User: The target is the acyl-CoA thioester hydrolase YbgC from Alphaproteobacteria, and the binder is an antibody Fv.

Target: MTHSHPVRVYYEDTDMAGIVYYANYLKFIERGRSEWVRGLGVDQAQMKATGGGVFAVRRVVADYRAPAVYDDLLEVRTRYLSHSGARLILHQAVLRGAKLLFEAEVTLVCISDAGRPIPLPERLVAEIGKNPPQEAE

Starting Fv: VH: QVQLVQSGAEVKKPGASVKVSCKASGYTSTSHLLNWMRQAPGQGLEWMGWIVPMLGWIKYADKFQGRVTFTLDTSISTAYMELSRLRSDDTAVYYCARQVKINNKFSEYWGQGTLVTVSS VL: DVVMTQSPLSLPVTLGQPASISCRSSQSLVNSDGGSFVHWYLQKPGQSPQLLIYKVSNRASGVPDRFSGSGSGTDFTLKISRVEAEDVGVYYCMQVHKSTLTFGQGTKLEIK

Here is the predicted structure of the unmutated complex.
Amino acid sequence: MTHSHPVRVYYEDTDMAGIVYYANYLKFIERGRSEWVRGLGVDQAQMKATGGGVFAVRRVVADYRAPAVYDDLLEVRTRYLSHSGARLILHQAVLRGAKLLFEAEVTLVCISDAGRPIPLPERLVAEIGKNPPQEAE
Amino acid sequence: QVQLVQSGAEVKKPGASVKVSCKASGYTSTSHLLNWMRQAPGQGLEWMGWIVPMLGWIKYADKFQGRVTFTLDTSISTAYMELSRLRSDDTAVYYCARQVKINNKFSEYWGQGTLVTVSS
Amino acid sequence: DVVMTQSPLSLPVTLGQPASISCRSSQSLVNSDGGSFVHWYLQKPGQSPQLLIYKVSNRASGVPDRFSGSGSGTDFTLKISRVEAEDVGVYYCMQVHKSTLTFGQGTKLEIK
């Protein structure tokens, strides 16, 4: 199941010409991941406060296809791919209407306050287990 | 730190083409927007277009559409602007300019300019 | 197309005195979050232009705090609180609208 989160491009997201700086796509997809996790019933602030760790991005493999510009209304899509222990792998995409602007495979790791990998939250694992991933093309 | 070095002055006849190079030294040559401008003698600045070198995204100013082409050679960190069917009113100093973000503030580095003289 | 009109076009100033340059756009440049893509440049004699102010009011790296920018909608202003000899040159405003850049005509600042 693909989660969708809208993002409006504000001028703070852009360079002086109103073009989204390429690194800011990563901020857009981070917002999409935060909303996806929230929709699964995982409160990240509570997770950290109770010793359940935080998510850290370990790897991003990205393809930049077309520019986003000031005042675009973008759709950030997040789709679960797989998980193993502390690791969670997602596909994320940024669209303007039907046009794909950016896509990435994102590897997250759940880590403790000491910086060591710890298991994914049980609620998260339970929720993603209800909707197994579809094969990639 | 970041420097843009442009090719040398050129003298051209009407109807010819000119290709101005803009070589970046230092990091960031491919990821930031590069603008091309010109300035006729005694006149103000005129925008010709921009390119995002890493991604090849281009916008030409309407006035130059059909006469100007931006290209890249990323292996040598060099951008090119080619202007065709030159006229005497294309005589100008041509500039490239690159935006960068340093310490959460924008800066912009300009090349030294390339004088192109179009005369019969 | 947006037209940027600067005033004055020539600005003689006494050293140490303030200076103010206006730039007016033919269309409102206020975006949905209240900001505008208006930038200010200085071209000193014999030099390439240099960025002074970006996005209305932000000083570029290395620009002295005597330079400030303000404005919204159609009216934008560059101010120099105390003009120094090194401030001589031509000042340009520039706007971005729909990824298209347009310069004003320039304001030549000279010391009286």

What is the site like?

Expert: It is mostly loops and rich in tyrosine, centred on target Y10 to Y25 and Y64 to D71. HC and LC mark the antibody's heavy and light chains, unprefixed residues are the target's, and numbering is sequential along each chain. Every structure and binding effect here is computed, not measured.

User: What does HC H32N do as a first step?

Expert: Predicted affinity holds level, so the start remains the incumbent. The CDR-H1 histidine rests against target Y21 and hydrogen-bonds to it, while asparagine only grazes it. That bond seems dispensable.

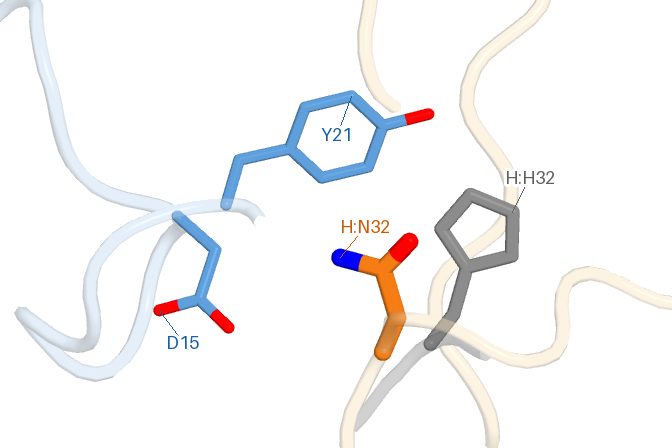
HC H32N near target D15 and Y21, with the old side chain gray, the new one orange and target residues blue. Each close-up shows one of several predicted models, with close polar atoms joined by dashes; only those that persist from model to model count as bonds in the text.

User: And LC S32T?

Expert: It is expected to make little difference and is not kept. In CDR-L1, serine hydrogen-bonds to target Y70 and D71. Threonine bonds only to D71, which apparently suffices.

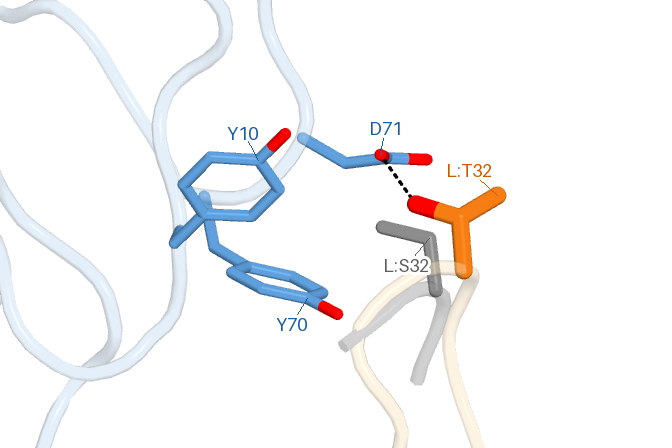
LC S32T with target Y10, Y70 and D71.

User: What about LC F37L in the same loop?

Expert: Predicted affinity rises, making this the incumbent. Phenylalanine contacts target Y11, G18 and Y70, and leucine only Y70. Nearby, LC S32 gives up its bonds to Y70 and adds a backbone bond to D71, LC N31 reaches D71, and the LC G35 backbone bonds to Y70. The smaller side chain may let the loop settle better.

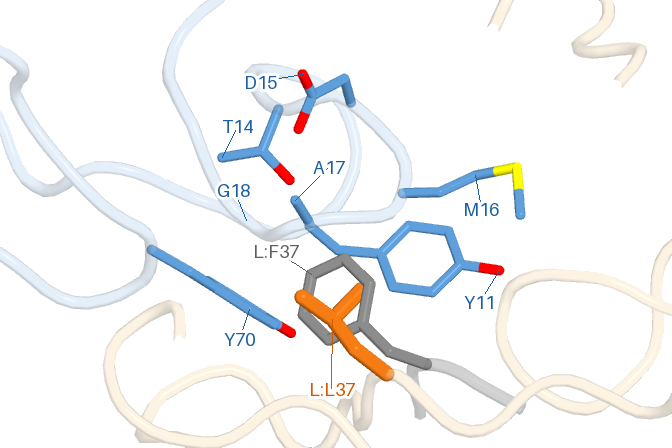
LC F37L with target Y11, G18 and Y70.

User: How does LC G35S fare?

Expert: It is expected to hurt, so glycine stays. Serine touches target Y11, but the backbone bond to Y70 disappears, as do bonds to Y11 from LC N58 and the LC K55 backbone. Glycine may permit a CDR-L1 shape that serine disturbs.

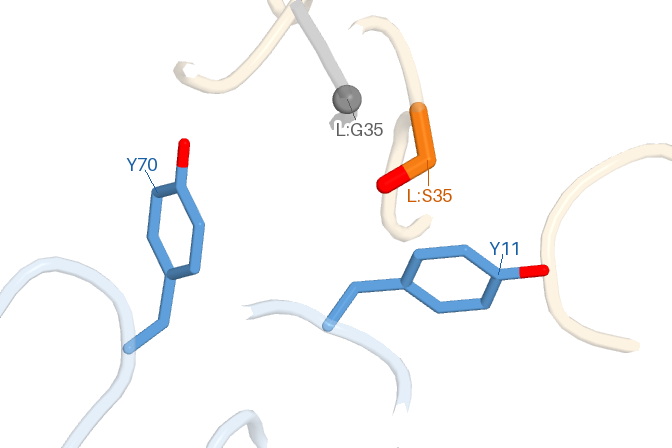
LC G35S with target Y11 and Y70.

User: What happens with HC H32E?

Expert: The variant is about as likely to bind, by the model, and the incumbent stands. Histidine leans on target Y21, whereas glutamate finds no lasting partner, again suggesting that this position contributes little.

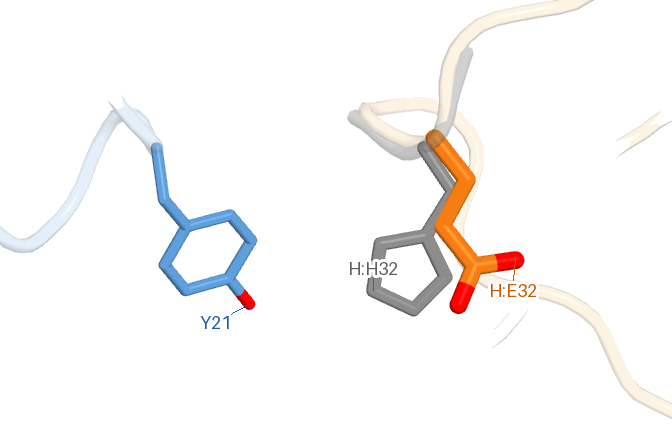
HC H32E with target Y21.

User: And LC K55Y, in CDR-L2?

Expert: This mutation is expected to help and is carried forward. Lysine contacts target Y11 and hydrogen-bonds to the backbones of Y11 and T14. Tyrosine gives up those bonds but lies against both Y11 and Y70, bonding to the latter. An aromatic ring with a hydroxyl plausibly suits this pair of tyrosines.

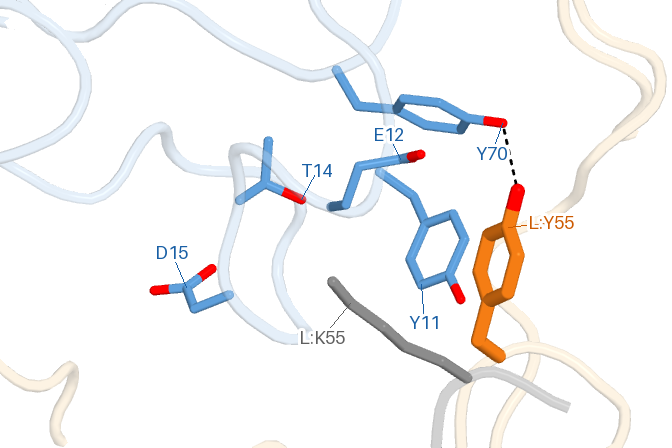
LC K55Y with target Y11, T14 and Y70.

User: What does HC L55F do?

Expert: Predicted affinity is essentially unchanged, so leucine stays in CDR-H2. Phenylalanine keeps the contact with target Y64 and adds Y22, but HC L33 loses D15 and HC W57 loses Y25. The changes may cancel.

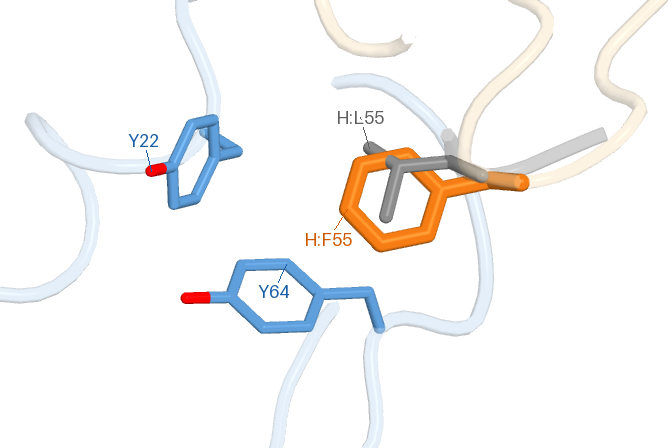
HC L55F with target Y22 and Y64.

User: How about LC D33T?

Expert: The variant is less likely to bind, by the model, and is dropped. The CDR-L1 aspartate touches target Y10 and Y70 and hydrogen-bonds to Y70, while threonine retains only Y10. LC Y55 also leaves Y70 for the backbones of Y11 and T14. A looser hold on Y70 may be the cost, despite a new bond to it from LC N31.

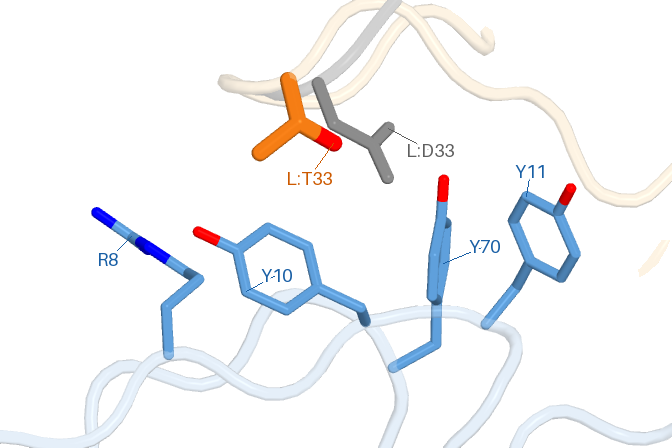
LC D33T with target Y10, Y11 and Y70.

User: And HC F106W, in CDR-H3?

Expert: It is expected to be neutral, leaving the incumbent in place. Both rings sit against target D15 and M16, and although HC Q99 gains contact with D15, the extra bulk brings no evident benefit.

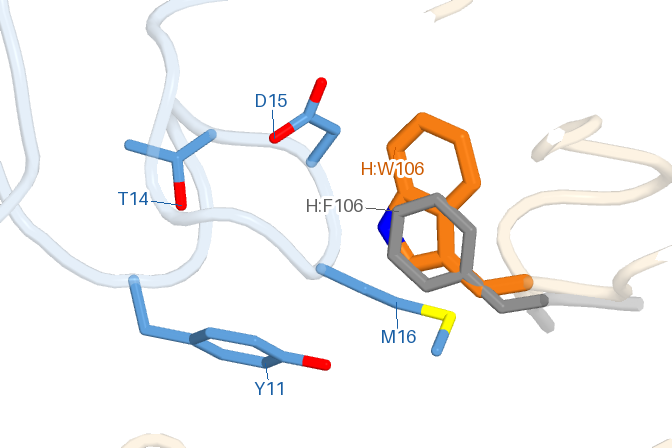
HC F106W with target D15 and M16.

User: What comes of LC L101Y?

Expert: Predicted affinity falls, so this step is discarded. Leucine in CDR-L3 only brushes target A17, and tyrosine makes fuller contact with it. The contacts do not explain the decline.

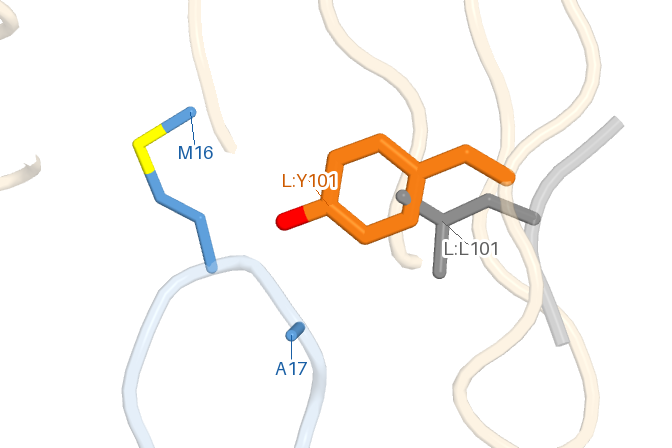
LC L101Y with target M16 and A17.

User: What about HC W57V?

Expert: It is expected to hurt badly, and tryptophan stays. Its broad ring in CDR-H2 spans target Y25 and Y64 through P67, whereas valine reaches only P67. Losing that surface probably far outweighs a new bond from HC K101 to the E12 backbone.

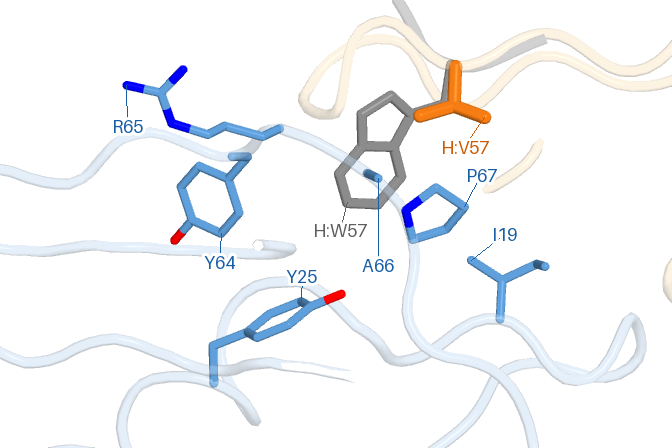
HC W57V with target Y25, Y64, R65, A66 and P67.

User: How does HC F106D fare?

Expert: The variant is more likely to bind, by the model, and becomes the incumbent. Aspartate keeps phenylalanine's contact with target M16 but exchanges D15 for Y11, to which it hydrogen-bonds. HC L33 also gains A17 and I19, and HC Q99 bonds to the A17 backbone. Since tryptophan makes no difference here, a polar partner for Y11 may matter more than bulk.

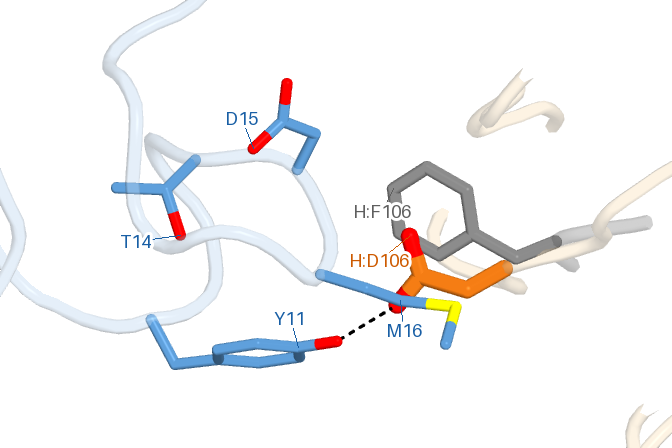
HC F106D with target Y11, D15 and M16.

User: And LC L101V?

Expert: Predicted affinity hardly moves, and leucine is retained. Valine loses the faint contact with target A17, which seems to count for little. With tyrosine faring worse, the position may tolerate shrinking better than growing.

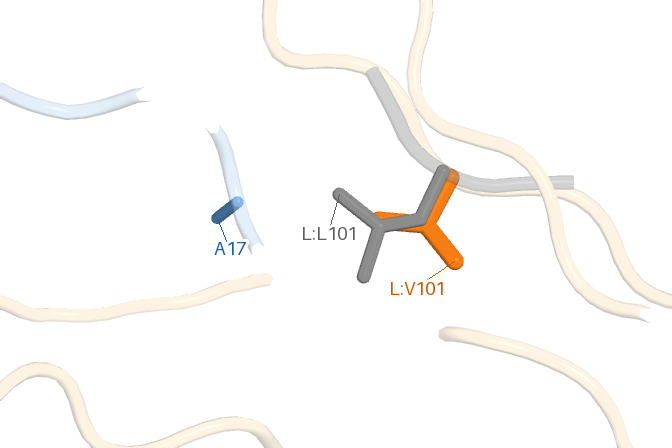
LC L101V with target A17.

User: What does LC Y55K do?

Expert: Predicted affinity falls sharply, so tyrosine stays. The restored lysine regains its bonds to the target Y11 and T14 backbones but lacks tyrosine's contact and bond with Y70, and HC S31 loses Y21. This supports the inference that bridging Y11 and Y70 is worth more than those backbone bonds.

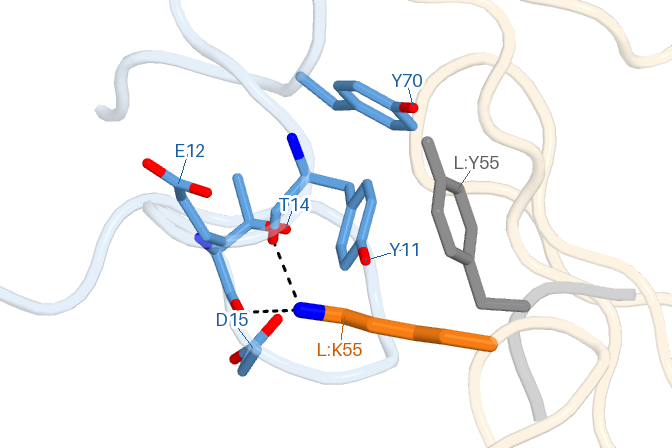
LC Y55K with target Y11, T14 and Y70.

User: Which design ranks highest overall?

Expert: LC F37L + LC K55Y + HC F106D. It is far more likely to bind than the start, by the model, and its interface is predicted with confidence.

Final Fv: VH: QVQLVQSGAEVKKPGASVKVSCKASGYTSTSHLLNWMRQAPGQGLEWMGWIVPMLGWIKYADKFQGRVTFTLDTSISTAYMELSRLRSDDTAVYYCARQVKINNKDSEYWGQGTLVTVSS VL: DVVMTQSPLSLPVTLGQPASISCRSSQSLVNSDGGSLVHWYLQKPGQSPQLLIYYVSNRASGVPDRFSGSGSGTDFTLKISRVEAEDVGVYYCMQVHKSTLTFGQGTKLEIK

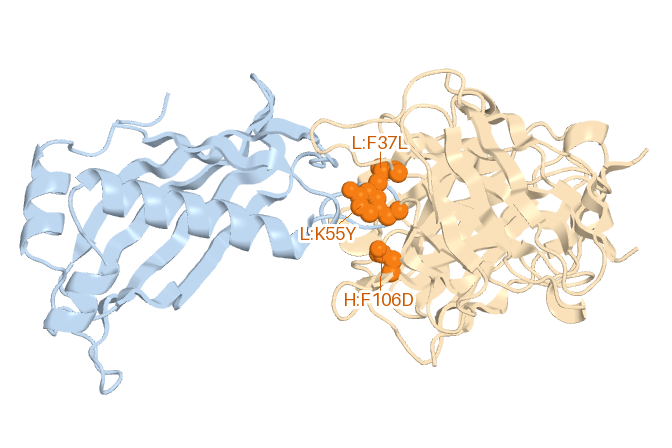
The final complex, with the target pale blue, the binder pale orange and side chains that differ from the start as orange spheres.

User: What does this target want from a binder?

Expert: The predictions favor engaging target Y11 and Y70 through both close contact and hydrogen bonds: tyrosine at LC 55 to span them, aspartate at HC 106 for Y11, and aspartate at LC 33 for Y70. Beside these, they prefer leucine to phenylalanine at LC 37, and glycine to serine at LC 35. Target Y64 through P67 appears to need a broad aromatic side chain, supplied by HC W57. HC Q99 and LC H39 bond to the target M16 backbone, though no step tests them.

HC 32, HC 55 and LC 32 tolerate the mutations tried, without predicted gain. The predictions argue against threonine at LC 33 and tyrosine at LC 101, and most strongly against valine at HC 57 or lysine at LC 55.